# Nanobody side chains at the surface of TonB

The target is the energy transducer TonB from an unclassified Hymenobacter, possibly a single domain of it: MVKPDEPARPVGGTEAFFAWIQENQKYPALARQRKVEGRVMMEFIVEKDGSLVEPKVIKRLGSGLDEEALRLIKAAPKWTPARYKGQPMKQKMVLPVVFQL

The starting binder is a 123-residue nanobody: QVQLQESGGGLVQAGGSLRLSCTASGRTSGIDQMGWFRQAPGKEREFVATVLFVLGLTDYADSVKGRFTISRDNAKNTVYLQMNSLKPEDTAVYYCAAGEVVFSPDEEYYDYWGQGTQVTVSS

Computed backbone of the complex, before any changes:
């Protein structure tokens, strides 16, 4: 598999992306009641057009948080796609979705 | 281009401590994570620890949890690996690595690598 020479990046940088995640998360009632906090590790593909597709939970937290992490990735703004020699390409990304009360 | 310079390796008795450091220079503005990998003689290189800059999140290999701590000094573009309770099994060349827009133990997500620093733990 060819490694990109320009990695995929969120528009506005990683700081904007994680701020968006924090501002838009809807803490599940069960998780809030049980005071469950932590991070859900997500895998997804940034497509050639920048869309985030095929989200997967690779490290679960439970109590509805995994489902909320999936929703957030599906709702997230497009990224700038990865490139190799000027051509856009897919890139797999692994990132946490952080839940904190 | 990013260049990584490790320091702090050496010889230490089992149970002892060492602190490794890695300083990034060059075009560092795109680096979002820095971490450590190690390679023992005759073994494949393995993940040790990483820190995601924007959130300060850390991750560790199971074999070092509770003994090693990764930290960062943003002002100096430097990450540290504090290694406590060292064991002979920790003997390896330790490599600093840096990547963009990933928080992962997989070395494929690290674009820049240091030359490595030797850590030897005698019994």
């Amino acid at each position: 598999m060819v490694k990109p020479d320009e990695p995929a990046r969120p528009v506005g940088g990683t700081e904007a992306f994680f701020a968006w995640i924090q501002e838009n998360q809807k803490y599940p009632a069960l998780a809030r009641q049980r005071k469950v906090e932590g991070r859900v590790m997500m895998e997804f593909i940034v497509e050639k057009d920048g869309s985030l597709v095929e989200p997967k939970v690779i490290k679960r937290l439970g109590s509805g948080l995994d489902e909320e992490a999936l929703r957030l990735i599906k709702a997230a703004p497009k990224w700038t796609p990865a490139r190799y020699k000027g051509q856009p390409m897919k890139q797999k990304m692994v990132l946490p979705v952080v839940f904190q009360l | 281009q990013v260049q990584l310079q490790e320091s702090g390796g050496g010889l230490v008795q089992a149970g002892g401590s060492l602190r490794l450091s890695c300083t990034a220079s060059g075009r560092t503005s795109g680096i979002d994570q820095m971490g450590w990998f190690r390679q023992a003689p005759g073994k494949e290189r393995e993940f040790v620890a990483t820190v995601l800059f924007v959130l300060g999140l850390t991750d560790y290999a199971d074999s070092v949890k509770g003994r090693f701590t990764i930290s960062r000094d943003n002002a100096k573009n430097t990450v540290y690996l504090q290694m406590n309770s060292l064991k002979p099994e920790d003997t390896a060349v330790y490599y600093c690595a840096a990547g963009e827009v990933v928080f992962s133990p997989d070395e494929e997500y690290y674009d820049y690598w240091g030359q490595g620093t030797q850590v030897t733990v005698s019994s």

The site on TonB comprises helix residues T14, E15 and F18, strand residues R39, M41, K59, K92 to P96 and V98, and loop residues K3, P7 to P10 and W79. Numbering is sequential along each chain and follows no antibody scheme.

All structures and binding effects here come from computation, with none measured. Each candidate carries replacements in the nanobody and is compared with the template, the best design so far.

## The nonpolar surface and the rim at R9

What follows from D59Y in CDR2 with F103L in CDR3?

Result: The candidate is less likely to bind, by the model. In the template, D59 only grazes target R39, while F103 rests against target R39, M41 and P96 and forms a backbone-to-backbone hydrogen bond with V94. Leucine may cover this surface less well, but the candidate has no reliable placement and neither replacement is isolated.

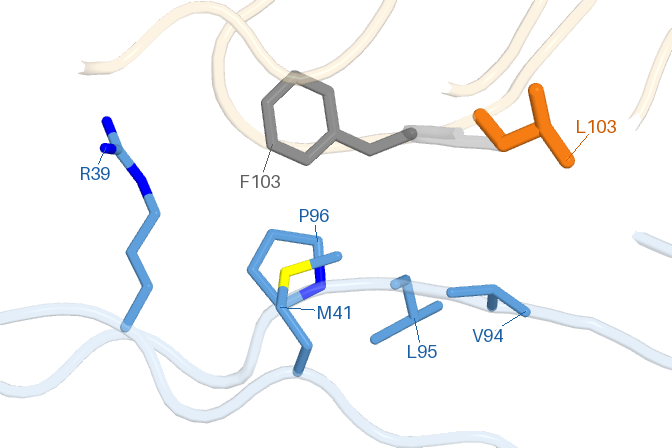
F103L near target R39, M41, V94, L95 and P96, with the old side chain gray, the new one orange and the target blue. These views use one predicted model apiece and draw its polar contacts as dashes; the text follows the consensus of the predictions, so the two can differ.

How does G30S in CDR1 fare?

Result: It is predicted to be tolerated, without gain, so the template stays. The backbone of G30 hydrogen-bonds to target R9, whereas serine only brushes that residue. This bond therefore seems dispensable.

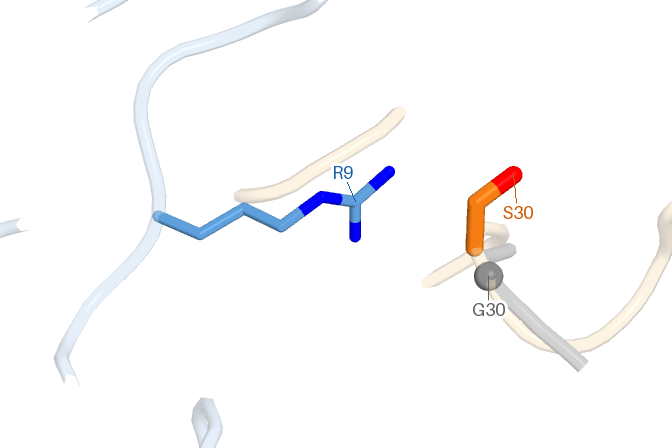
G30S beside target R9.

What about V101D with F103L, both in CDR3?

Result: The pair is computed to be unfavorable, and its position on TonB is uncertain. V101 normally nestles among target R9, T14, W79 and M93. Burying a carboxylate there would probably cost more in lost hydration than R9 could repay, although F103L may also contribute.

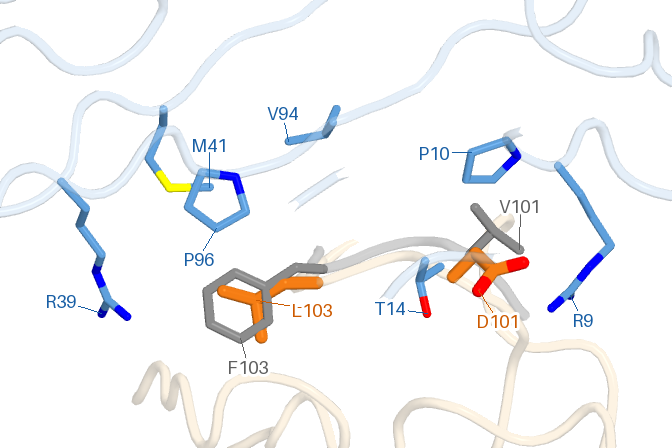
V101D and F103L overlaid on the template's pose, near target R9, P10, T14, R39, M41, V94 and P96.

What happens with D32Y in CDR1 and Y109N in CDR3?

Result: The prediction is damaging, with no dependable pose. D32 forms a salt bridge with target R9 and hydrogen-bonds to T14, and Y109 lies against target V94. Tyrosine cannot supply the charge, and asparagine offers little nonpolar surface, so either loss could matter.

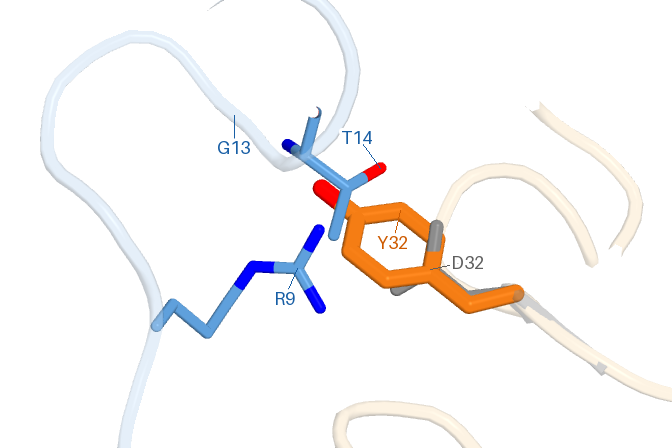
D32Y overlaid on the template's pose, near target R9, G13 and T14.

How does L52R in CDR2 combine with Y110F in CDR3?

Result: By the model, binding becomes less likely, and the binder cannot be placed with confidence. L52 sits against target F18 and P96, while Y110 hardly reaches target K3. A charge on that nonpolar patch is the likelier problem.

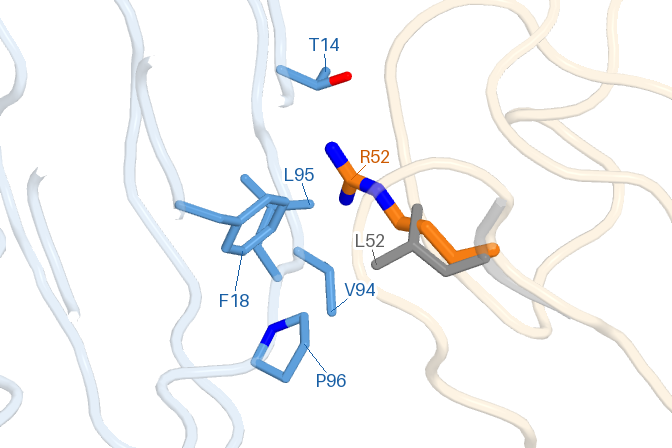
L52R overlaid on the template's pose, near target T14, F18, V94, L95 and P96.

And L52N alone?

Result: This is computed to be unfavorable, again without a trustworthy pose. Asparagine is near leucine in size but polar. Together with the arginine candidate, it suggests that target F18 and P96 need a hydrophobic partner. The starting design remains the template.

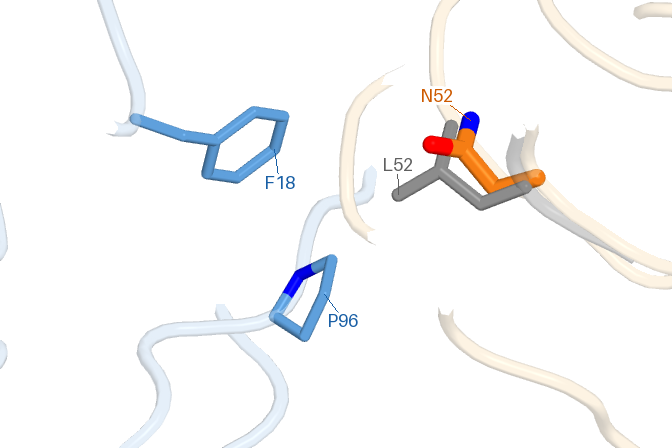
L52N overlaid on the template's pose, near target F18 and P96.

## Position 33 and the strand at V94

What does Q33S in CDR1 do?

Result: It is predicted to be highly advantageous and enters the template. Neither side chain keeps a steady contact with TonB, though binder L57 now leans on target R39. A smaller residue may let the loops settle differently, but the contacts do not explain so large a gain.

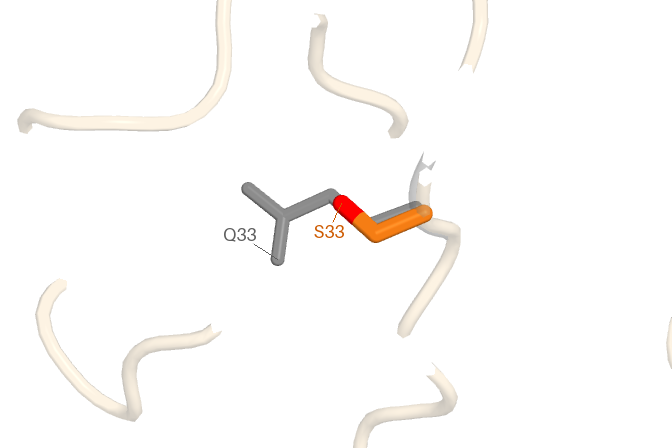
Q33S, with no target residue close enough to draw.

What comes of E100Y with V102S in CDR3?

Result: The candidate is far more likely to bind, by the model, and both replacements are carried forward. Tyrosine meets target P7 as glutamate did, and aromatic rings generally suit proline. V102 only skimmed target V94 and L95, whereas serine hydrogen-bonds to the V94 backbone. Either change, or both, could account for the gain.

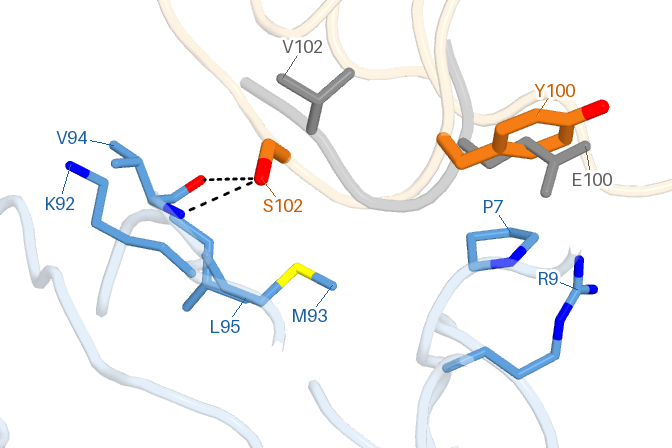
V102S and E100Y near target P7, R9, K92, M93, V94 and L95.

What if position 102 then changes by S102M?

Result: The computed effect is strongly unfavorable. Methionine lies against target M93 and V94 but gives up the hydrogen bond. Added nonpolar contact apparently cannot substitute for a small hydroxyl group at this strand's backbone.

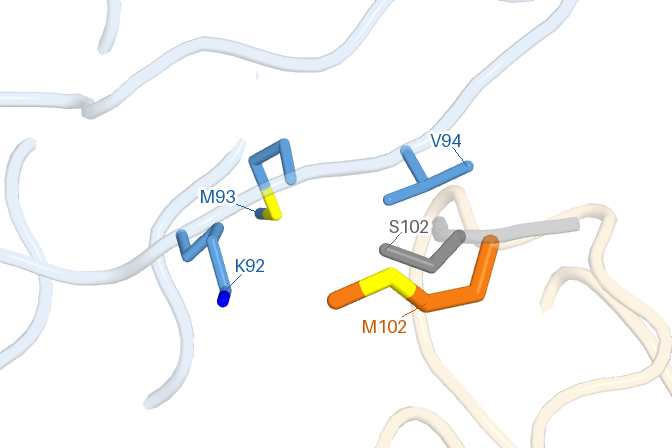
S102M beside target K92, M93 and V94.

## The edges of the interface

How do D32S, T58I and Y109M act together, one in each CDR?

Result: They are predicted to be very damaging. Position 32 loses its hydrogen bond to target T14, and the salt bridge between binder D111 and target K3 disappears. I58 keeps the backbone hydrogen bond to target R39, M109 still meets target K92 and V94, and binder V101 gains target L95. The lost polar contacts are plausible causes, but no single replacement can be blamed.

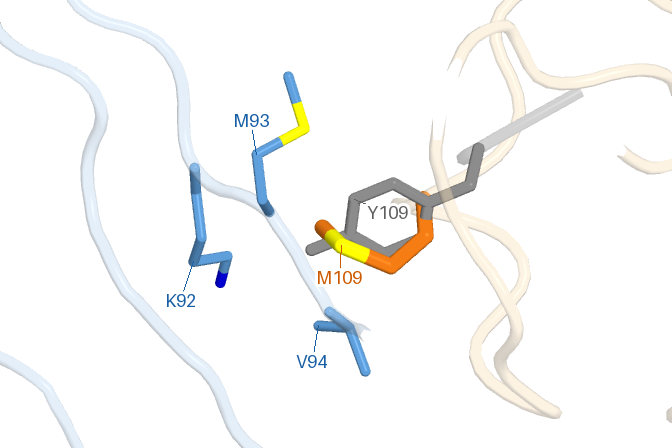
Y109M beside target K92, M93 and V94.

What is the effect of G56S in CDR2?

Result: It is computed to be neutral and is not adopted here. Position 56 has no lasting target contact with either residue. Binder V101 picks up target L95, without evident benefit.

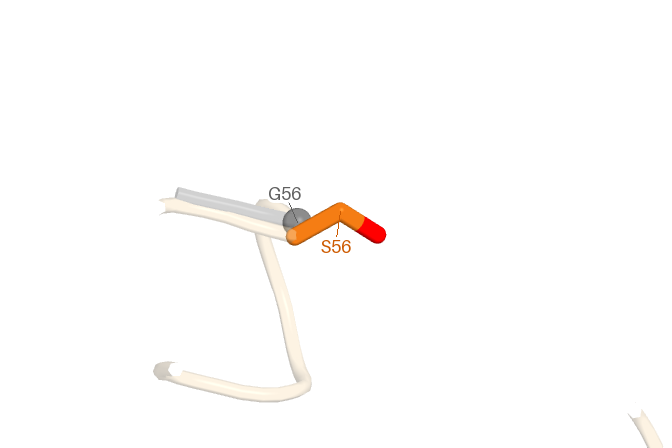
G56S, with no target residue within drawing range.

What about S102D with D111H in CDR3?

Result: The model makes this candidate less likely to bind. Aspartate keeps the hydrogen bond to the target V94 backbone and touches M93, while histidine trades the K3 salt bridge for glancing contacts with target K3 and Q91. Binder V101 shifts from target M93 toward F18 and L95, and binder D32 settles against T14. The missing salt bridge or the new charge beside the strand may be responsible.

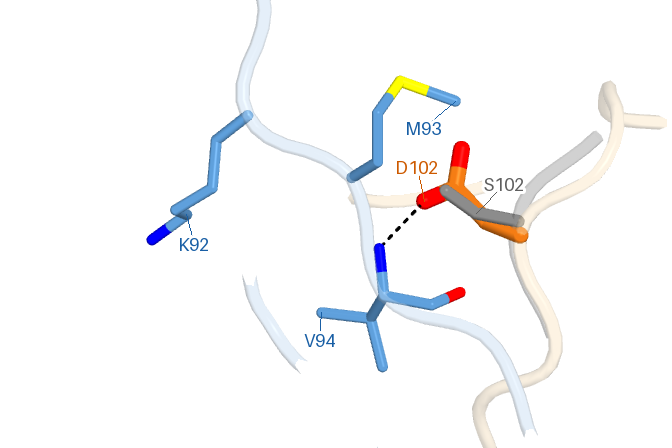
S102D beside target K92, M93 and V94.

How does the template respond to S33V, G56S and P105D, spread across the three CDRs?

Result: The combination is predicted to be advantageous, and all three join the template. None of these positions touches TonB steadily, before or after. Binder V101 gains target L95, but it also did so with G56S alone, which was neutral. The contacts leave the gain unexplained, and an effect on loop shape is only a possibility.

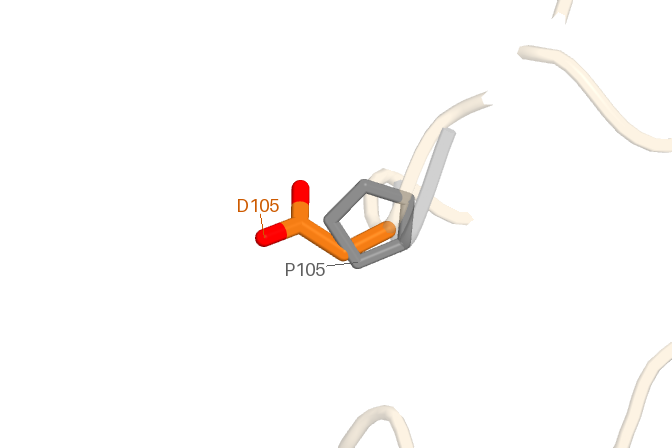
P105D, with no target residue near enough to show.

## CDR3 on the strands, CDR2 on the helix

What follows from Y100L, F103L and Y109K in CDR3?

Result: Binding is much less likely, by the model. L100 still meets target P7. L103 keeps target P96 and the V94 backbone bond but loses M41. K109 scarcely reaches target K92 and V94, and binder S104 loses V94. Removing three rings probably thins the packing, and lysine may be repelled by K92, but their separate effects are unknown.

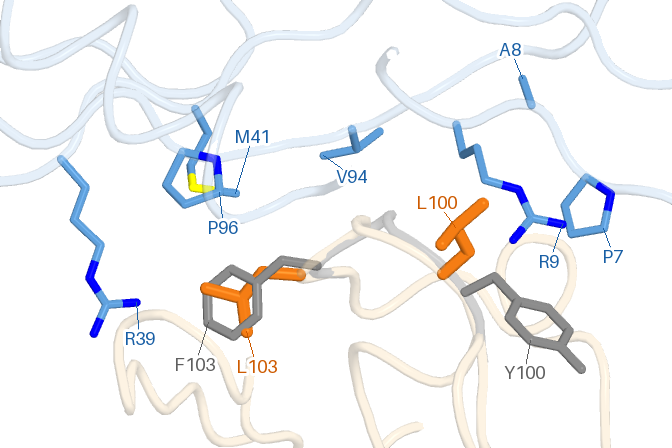
F103L and Y100L near target P7, A8, R9, R39, M41, V94 and P96.

What about V54A and T58S in CDR2, with F103M?

Result: The set is predicted to be tolerated, and the template is unchanged. Alanine retains target T14, E15 and F18, and serine retains the backbone bond to R39. Methionine keeps target P96 and the V94 backbone bond while losing M41. Neither a ring at 103 nor its M41 contact appears essential in this combination.

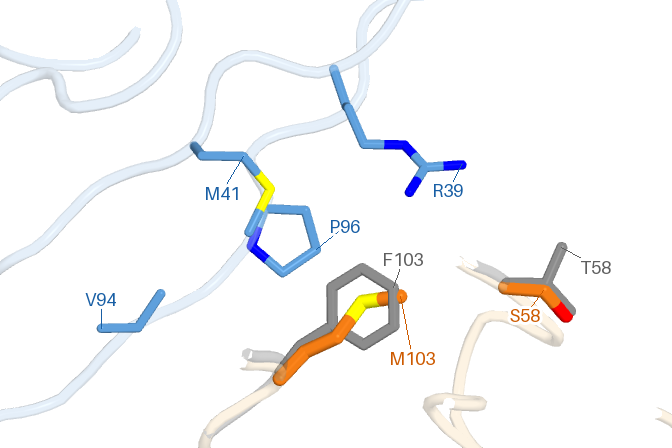
F103M and T58S near target R39, M41, V94 and P96.

How do D32E, V54R and Y100E fare, one in each CDR?

Result: They are computed to be unfavorable. E32 preserves the bonds to target R9 and T14, and E100 still meets P7. R54 keeps only target E15, losing T14 and F18. Binder L52 and L57 both lose target P96, while V101 exchanges T14 for P7. A bulky arginine may dislodge CDR2, though losing the ring at 100 could also count.

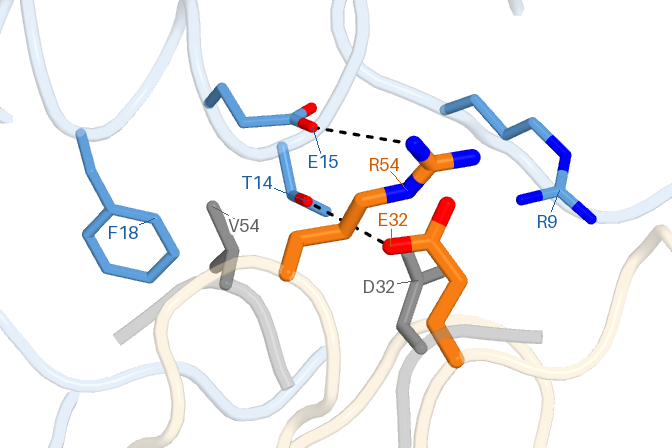
V54R and D32E near target R9, T14, E15 and F18.

What does S102A do by itself?

Result: It is predicted to be damaging. Serine both hydrogen-bonds to target V94 and rests against it, whereas alanine makes only faint contact with M93, V94 and L95. Since the replacement removes just the hydroxyl, it supports the inference that this bond matters and that small size is not enough.

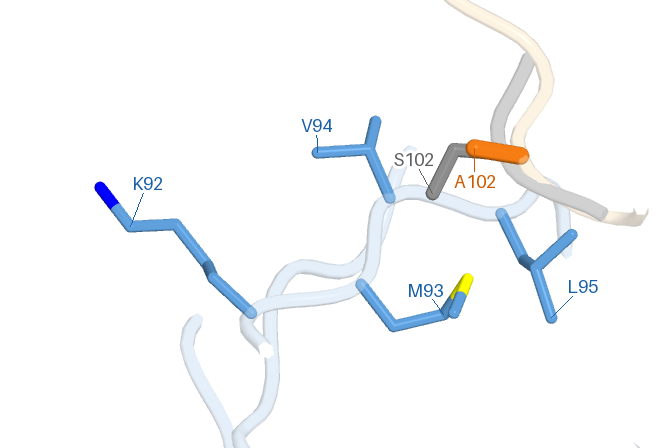
S102A beside target K92, M93, V94 and L95.

## The whole interface

The best design overall carries Q33V, G56S, E100Y, V102S and P105D relative to the start: QVQLQESGGGLVQAGGSLRLSCTASGRTSGIDVMGWFRQAPGKEREFVATVLFVLSLTDYADSVKGRFTISRDNAKNTVYLQMNSLKPEDTAVYYCAAGYVSFSDDEEYYDYWGQGTQVTVSS

By the model, it is far more likely to bind than the starting nanobody, and its interface is predicted with confidence.

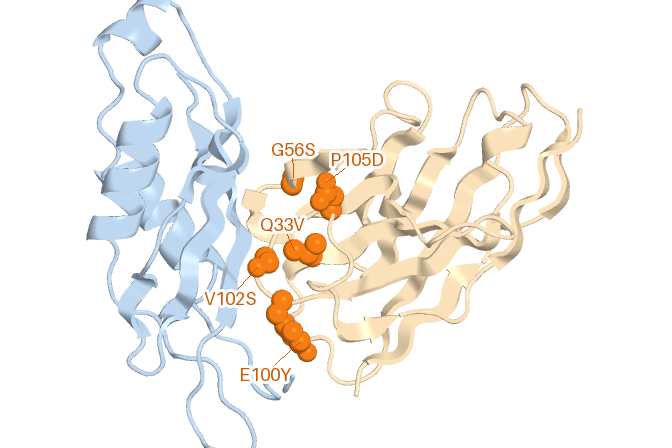
The final complex, with TonB pale blue, the nanobody pale orange and side chains that differ from the start as orange spheres.

The predictions favor a hydrophobic core. Binder L52, V54, L55 and L57 cover the patch around target F18 and P96, and V101 fits among target R9, T14, W79, M93 and L95. Position 103 pairs with the target V94 backbone and covers P96, with phenylalanine or, in one combination, methionine. The clearest side-chain preferences are leucine over asparagine at 52 and serine at 102, whose hydroxyl can reach the V94 backbone.

Around this core, the favored design places acidic residues at 32 and 111, facing target R9 and K3, and tyrosines at 100 and 109, against target P7 and the K92 and V94 pair. Support for these comes from combined replacements. Away from the target, position 33 does better with serine than glutamine, and valine serves in the final combination.

The predictions argue against polar residues at 52 and nonpolar ones at 102. More tentatively, they discourage charge at 101, arginine at 54 and leucine at 103, each seen only alongside other replacements.